The target is orotidine 5'-phosphate decarboxylase from Helicobacter pylori.

Target sequence: MQLCVALDLEKKEDNLSLLQELKGLDLWAKVGLRSFIRDGATFLDEIRKIDGNFKIFLDLKLYDIPYTMANAALECAKLDIDMLTVHLSSAKSALTILMQRLNALKKRPLIMGVSALTSFSEEEFLMVYNAPLKTQAITLSAIGKESGIDGVVCSVFESLAIKEALGKGFLTLTPGIRLDKNDKEDQERVANAKEAKQNLSDFIVVGRPIYQAKEPREVVLELLKDC

Starting binder: SRKEYRRLVKEVSAGLKNYPPNSPESLVILLYWYYQLKEYIPEGVREEIDRLLEEKRNASEEEKKEKMKELSAVMQKQFEKMYEEVKREEAQ

Folding the sequences together gives this model.
């Protein structure tokens, strides 16, 4: 299991300062829409200058018509990133075309499918998609597998079912990880790193627990013990 | 709780309606809810499901389709029984 650190701080310099504290650690730097829109592709070069061993996860969640999405993914591959997200709602045909073009490259990023935005309530999802949220979200993983993508973003509690149904080689990336099982967030189904590993997660994503900590390096070192 | 149980059983039934039996989509649904509802499934059925999961993990690519069909059949039969029970309880 590998650790992705979410670079969600408001200022580029604060994200780079965080990575300076994490220099030499085995981690992925997750660059989302905020950082990429604000700072552009040169931010990726600055990450590599801090530590050339950091892997780059570009979390853009591409969603467009097949030709446009495939070309966008090819442009992302030119940035020499290690992982990219796409929407599974793009359906099999778009994802198949995207993967055919990426597989023609000598080196390509891992392609991870995203199903539904976590902000959706069941009611909102039904109004927008006229379908049950939970079942639609988890069954899109099978479309992803069939389309030849490398894996999916899911909850820790979905990861084992996806692995058992689609094969252990199909990757799972699980966000929303808490630092400690005894945190007051037990009112929601929120997992820690040990639970993620027990559910066969390949990647965990951690944001606020790291960048809001007094000692971010110590938090990451503790998380890496469970990886 | 019995309220949570009935909710989960209805969720798995609703999810399966939109997908072919023995499809990868149906299997992801069945396994996701199996892990949520495992304590409510009879021990003999759980043991059969767990055995079939082990056999599927160890199967060749050619054998995996047949193991998926066996696994799906056992799980669908069990969830159908649970759904019919919930349906009767709510009709009272």
């Amino acid at each position: 299991m590998q650790l992705c650190v979410a670079l969600d701080l408001e200022k580029k310099e604060d994200n780079l300062s965080l990575l300076q504290e994490l220099k030499g650690l085995d981690l992925w730097a997750k660059v989302g829409l905020r950082s990429f829109i604000r700072d552009g592709a040169t931010f990726l070069d600055e990450i590599r200058k801090i530590d050339g061993n950091f892997k780059i996860f570009l979390d853009l969640k591409l969603y467009d018509i097949p030709y446009t999405m495939a070309n966008a993914a090819l442009e992302c591959a030119k940035l020499d990133i290690d992982m990219l997200t796409v929407h599974l709602s793009s359906a099999k045909s778009a994802l198949t075309i995207l993967m055919q073009r990426l597989n023609a490259l000598k080196k390509r990023p891992l392609i991870m499918g995203v199903s539904a935005l976590t902000s959706f309530s069941e009611e909102e999802f039904l109004m927008v998609y006229n379908a049950p949220l939970k079942t639609q979200a988890i069954t899109l993983s099978a479309i992803g597998k069939e389309s030849g993508i490398d894996g999916v973003v899911c909850s820790v509690f979905e990861s084992l079912a996806i692995k058992e149904a689609l094969g252990k080689g199909f990757l799972t990336l699980t966000p929303g990880i808490r630092l400690d099982k005894n945190d007051k967030e037990d009112q929601e189904r929120v997992a820690n790193a040990k639970e993620a590993k027990q559910n066969l997660s390949d990647f965990i994503v951690v944001g606020r627990p790291i960048y809001q900590a007094k000692e971010p390096r110590e938090v990451v070192l503790e998380l890496l013990k469970d990886c | 709780s019995r309220k949570e149980y009935r909710r989960l059983v209805k969720e798995v039934s609703a999810g399966l309606k939109n997908y072919p039996p023995n499809s990868p989509e149906s299997l992801v649904i069945l396994l996701y809810w199996y892990y949520q509802l495992k304590e409510y499934i009879p021990e003999g059925v759980r043991e059969e499901i767990d055995r079939l999961l082990e056999e599927k993990r160890n199967a060749s690519e050619e054998e995996k389709k047949e193991k998926m069909k066996e696994l799906s059949a056992v799980m669908q039969k069990q969830f159908e029984k649970m759904y019919e029970e919930v349906k009767r309880e709510e009709a009272q």

All structures here are computed rather than measured, as is each verdict on whether a substitution strengthens, weakens or maintains binding.

## Mutant 1

What does Glu11Asn do in the binder's first helix?

It ranks lower than the starting design. Glu11 only grazes target Thr135, whereas Asn11 rests against target Pro132. Elsewhere, binder Tyr32 loses its packing against target Lys134 and Phe157, which may outweigh the contacts gained.

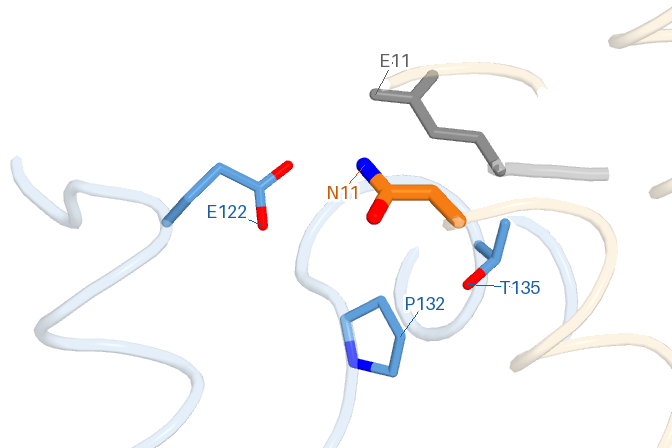
Glu11Asn, with the old side chain in gray, the new one in orange, and target Glu122, Pro132 and Thr135 in blue. Only one of the repeated predictions is pictured each time, with dashes for its possible hydrogen bonds; the discussion ignores those that don't recur across predictions.

## Mutant 2

How does the binder fare with Val28Tyr and Ile29His in helix 2 and Arg57Lys in helix 3?

It comes out far behind in the prediction. In the current lead, Val28 nestles among target Ile138, Ala165 and Leu166, Ile29 meets target Thr139, and Arg57 forms a salt bridge with target Glu164. The mutant cannot be placed reliably, so its contacts are unknown. Polar rings may fit this largely nonpolar patch poorly, but no single substitution can be blamed.

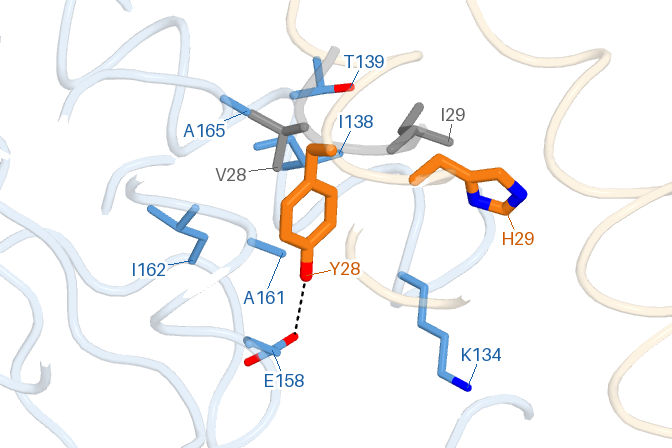
Val28Tyr and Ile29His, with target residues including Ile138, Thr139 and Ala165.

## Mutant 3

What follows from combining Ile29Asn, Tyr35Gly and Arg57Glu?

By the model, this mutant is far less likely to bind. It has no trustworthy bound structure, so the reasons are inferred from the old contacts. Asparagine replaces a hydrophobic partner of target Thr139, glycine removes the ring lying on target Leu160 and Ala161, and glutamate could repel target Glu164.

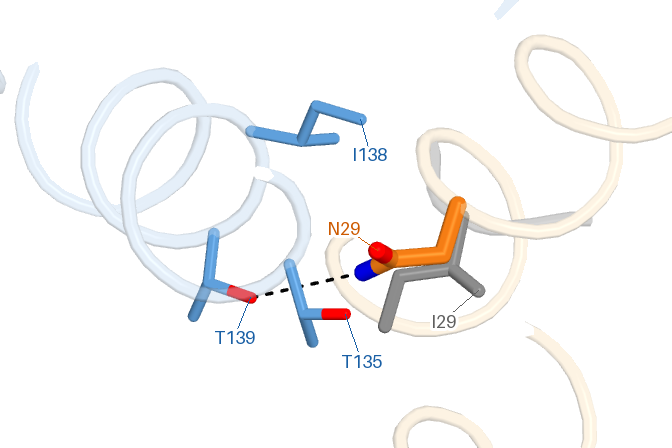
Ile29Asn beside target Thr135, Ile138 and Thr139.

## Mutant 4

Where do Tyr19Phe, in a binder loop, and Leu27Gln and Val28Met, in helix 2, leave the design?

It ranks about level, and the current lead stays. Phe19 still touches target Thr139 but lacks the hydroxyl that hydrogen-bonded to it and to target Gln136. Gln27 gives up leucine's contact with target Ala165. Met28 keeps valine's partners and also reaches target Ala142 and Ile162, possibly offsetting those losses.

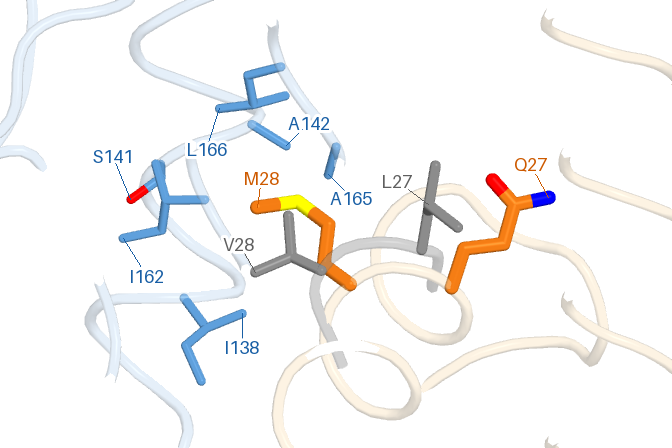
Val28Met and Leu27Gln, with target residues including Ile138, Ala142, Ile162, Ala165 and Leu166.

## Mutant 5

What happens with Val28Phe alone?

The mutant ranks lower. Phe28 keeps target Ile138 but trades target Ala165 and Leu166 for Ala161. The binder shifts, and its Tyr19 loses hold of target Gln136 and Thr139. A rigid ring seems harder to accommodate here than compact valine or flexible methionine.

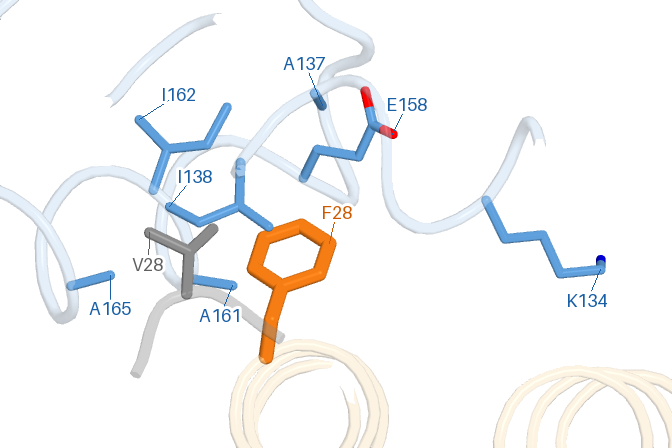
Val28Phe among target residues including Ile138, Ala161 and Ala165.

## Mutant 6

How does Glu11Thr compare with the current lead?

It comes out behind in the prediction. Thr11 sits against target Pro132 and Thr135, more snugly than glutamate. As with Asn11, however, binder Tyr32 loses some packing and binder Tyr19 loses its hydrogen bond to target Gln136. Both replacements are shorter and neutral, suggesting that glutamate's length or charge matters.

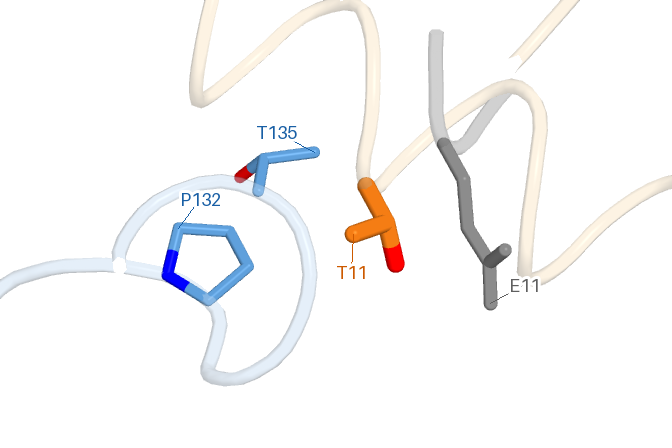
Glu11Thr next to target Pro132 and Thr135.

## Mutant 7

What is the effect of Gln36Glu in helix 2?

The mutant is more likely to bind, by the model, and becomes the current lead. Glutamine's hydrogen bond to target Arg189, a loop residue, turns into a salt bridge. Adding a complementary charge with little change in shape probably explains the gain. Elsewhere, binder Glu11 picks up hydrogen bonds to target Thr135, while binder Tyr19 loses its own to the target.

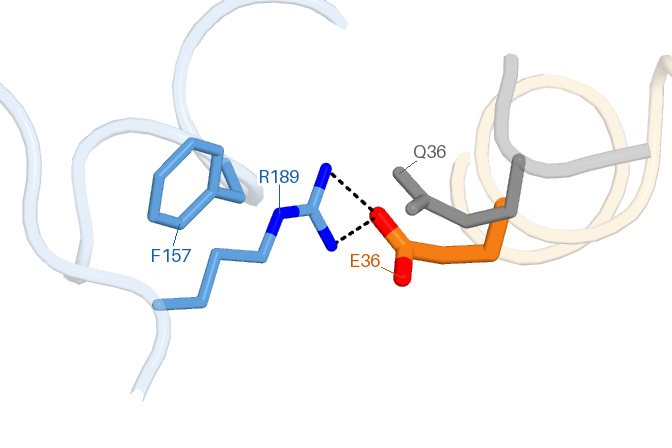
Gln36Glu with target Phe157 and Arg189.

## Mutant 8

What does Pro24Leu do early in helix 2?

It ranks lower. Proline only brushes the target, while leucine settles against target Ala142 and Leu166. Binder Tyr19 regains its hydrogen bonds, but binder Glu11 loses those to target Thr135. Proline often suits the start of a helix, and that role may be worth more than the added packing.

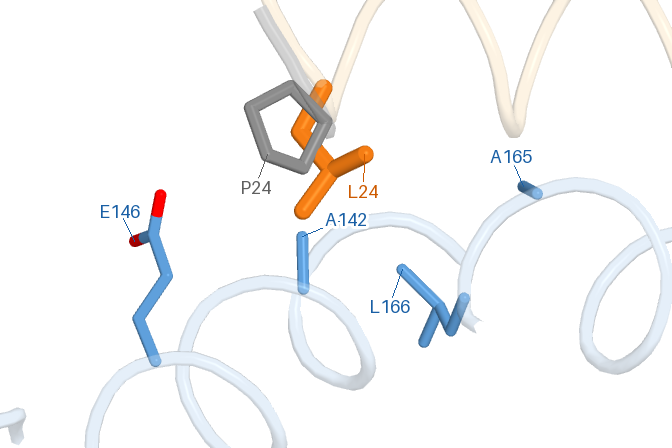
Pro24Leu near target Ala142, Glu146, Ala165 and Leu166.

## Mutant 9

How do Tyr19Asn, Glu25Arg and Glu36Gly perform together?

The prediction puts them far behind. In helix 2, Arg25 converts a like-charge pairing with target Glu146 into a salt bridge. However, Gly36 cannot bridge to target Arg189, and Asn19 scarcely reaches target Thr139, where tyrosine rested. These losses plausibly dominate, although the effects are not separated.

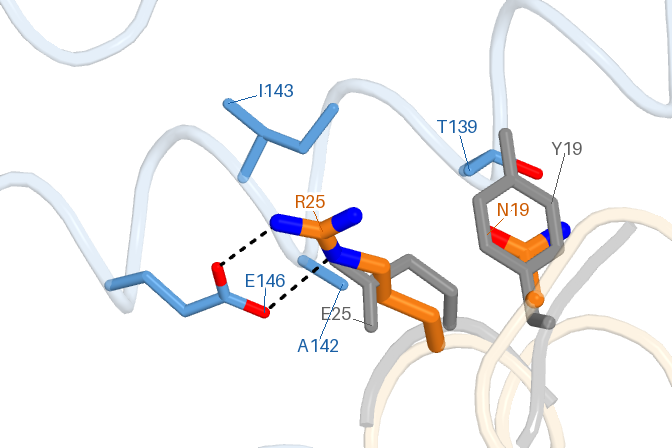
Glu25Arg and Tyr19Asn with target Thr139, Ala142, Ile143 and Glu146.

## Mutant 10

What comes of Glu25Ala by itself?

The ranking is essentially unchanged, so Glu25 stays. Alanine removes the negative charge near target Glu146 but also most of the packing against target Thr139 and Ala142. The two effects may cancel.

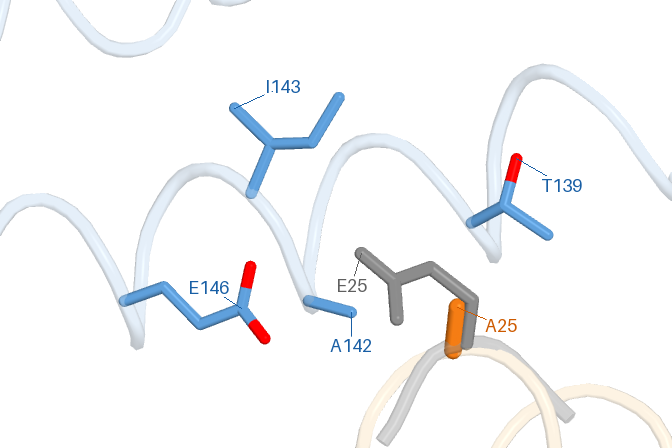
Glu25Ala facing target Thr139, Ala142, Ile143 and Glu146.

## Mutant 11

How does the design respond to Asn18Gln at the end of helix 1?

It ranks higher, and Gln18 joins Glu36 in the current lead. Neither amide makes a lasting contact with the target, so the contacts do not explain the result. Glutamine's greater preference for helices is one possible reason.

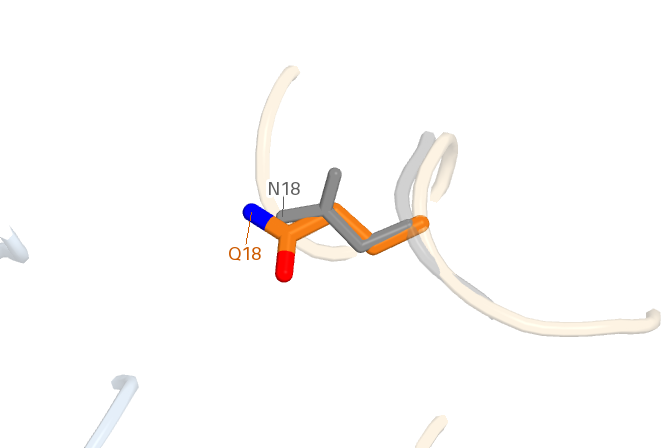
Asn18Gln, with no target residue close enough to be drawn.

## Mutant 12

What does Leu53Arg do in helix 3?

By the model, it makes binding less likely. Leucine lies against target Glu164, and arginine forms a salt bridge with it instead. Among other rearrangements, binder Leu31 parts from target Ala161 and binder Trp33 from target Lys134. Since binder Lys56 already pairs with that glutamate, another positive charge may add little.

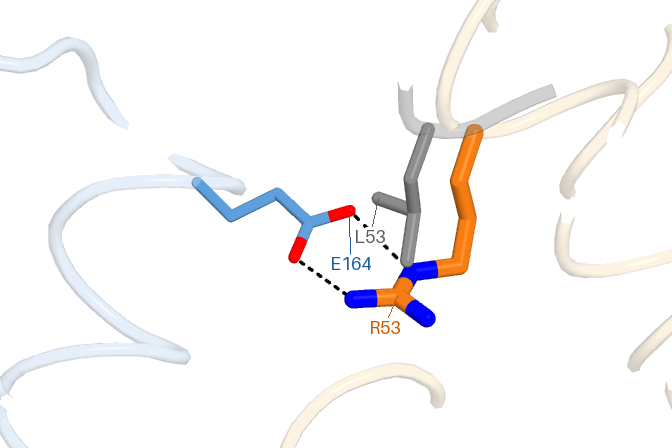
Leu53Arg beside target Glu164.

## Mutant 13

How does Pro24Leu fare now that the binder carries Gln18?

It ranks far lower than the current lead. Leucine exchanges proline's contact with target Glu146 for target Ala142 and Leu166, and binder Glu11 again loses its hydrogen bonds to target Thr135. The pattern resembles mutant 8, and the contacts do not clearly explain the larger drop.

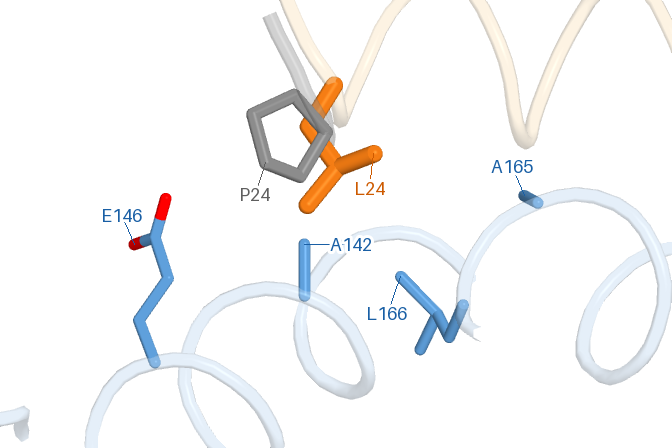
Pro24Leu with target Ala142, Glu146, Ala165 and Leu166.

## Mutant 14

What if Pro24Leu comes with Tyr35Phe in helix 2 and Lys56Tyr in helix 3?

The prediction is roughly a tie, and the current lead stays. Leu24 again meets target Ala142 and Leu166. Phe35 keeps tyrosine's contacts with target Leu160 and Ala161 and adds Glu164. Tyr56 gives up lysine's salt bridge and hydrogen bond with target Glu164 to lie on target Ala165 and hydrogen-bond to its backbone. Together, the aromatic substitutions appear to compensate for Leu24.

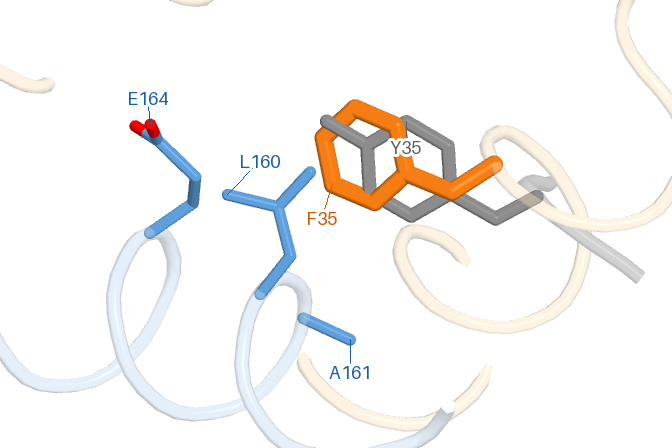
Tyr35Phe against target Leu160, Ala161 and Glu164.

## Mutant 15

Where does the combination of Pro24Leu, Glu25Ala and Lys56Tyr land?

It comes out behind in the prediction. Leu24 touches target Glu146 and Leu166, Ala25 retains target Thr139 but loses Ala142, and Tyr56 again engages target Ala165. Binder Glu11 separates from target Thr135. The drop is smaller than in mutant 13, so the other substitutions may partly offset leucine's cost.

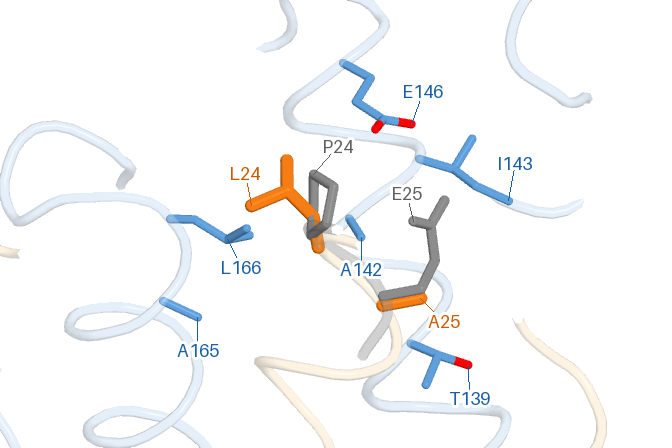
Pro24Leu and Glu25Ala, with target residues including Thr139, Ala142, Glu146 and Leu166.

## Mutant 16

What results from Trp33Tyr, in helix 2, together with Tyr35Phe and Lys56Tyr?

This mutant ranks higher and becomes the current lead. Trp33 leaned on target Lys134 and hydrogen-bonded to target Thr135, whereas the smaller Tyr33 simply rests against that threonine. Phe35 and Tyr56 repeat their contacts from mutant 14, and binder Tyr19 recovers its hydrogen bonds as binder Glu11 loses its own. Mutant 14 suggests that the Phe35 and Tyr56 pair helps, but none of the three substitutions is tested alone.

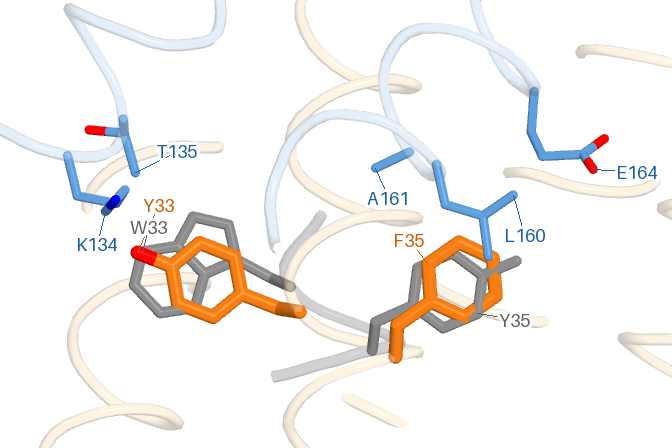
Tyr35Phe and Trp33Tyr with target Lys134, Thr135, Leu160, Ala161 and Glu164.

## What this target wants

The best design is mutant 16, which carries Asn18Gln, Trp33Tyr, Tyr35Phe, Gln36Glu and Lys56Tyr. By the model, it is far more likely to bind than the starting design, and its interface is predicted with confidence.

Final binder: SRKEYRRLVKEVSAGLKQYPPNSPESLVILLYYYFELKEYIPEGVREEIDRLLEEYRNASEEEKKEKMKELSAVMQKQFEKMYEEVKREEAQ

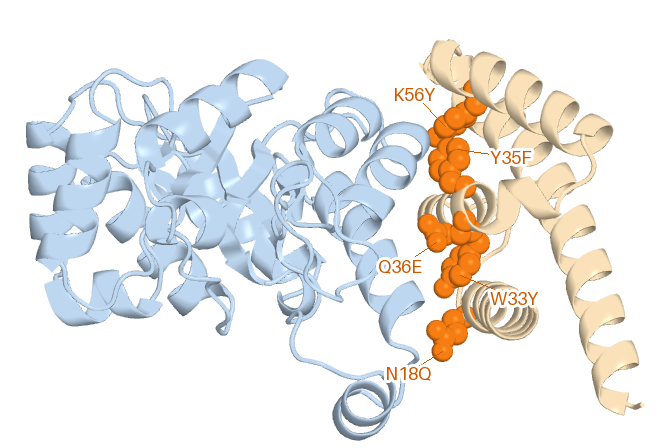
The final complex, with the target in pale blue, the binder in pale orange, and side chains that differ from the start as orange spheres.

The predictions favor a hydrophobic face on binder helix 2. Its Leu27, Val28, Ile29, Leu31 and Tyr32 cover the helical target surface around Ile138, Thr139, Ala161 and Ala165, with aromatic rings at binder positions 33 and 35 extending the contact. Position 28 seems to suit a compact or flexible nonpolar side chain.

Around this core, they favor an acid at binder position 36 to pair with target Arg189, and glutamine at binder position 18. In the best design, binder Tyr19 hydrogen-bonds to target Gln136 and Thr139, binder Tyr56 engages target Ala165, and binder Arg57 bridges to target Glu164.

On the binder, the predictions argue against a ring at position 28, leucine in place of Pro24, arginine in place of Leu53, and asparagine or threonine in place of Glu11. Several of these add a local contact yet rank lower, so each new contact needs weighing against what the rest of the interface loses.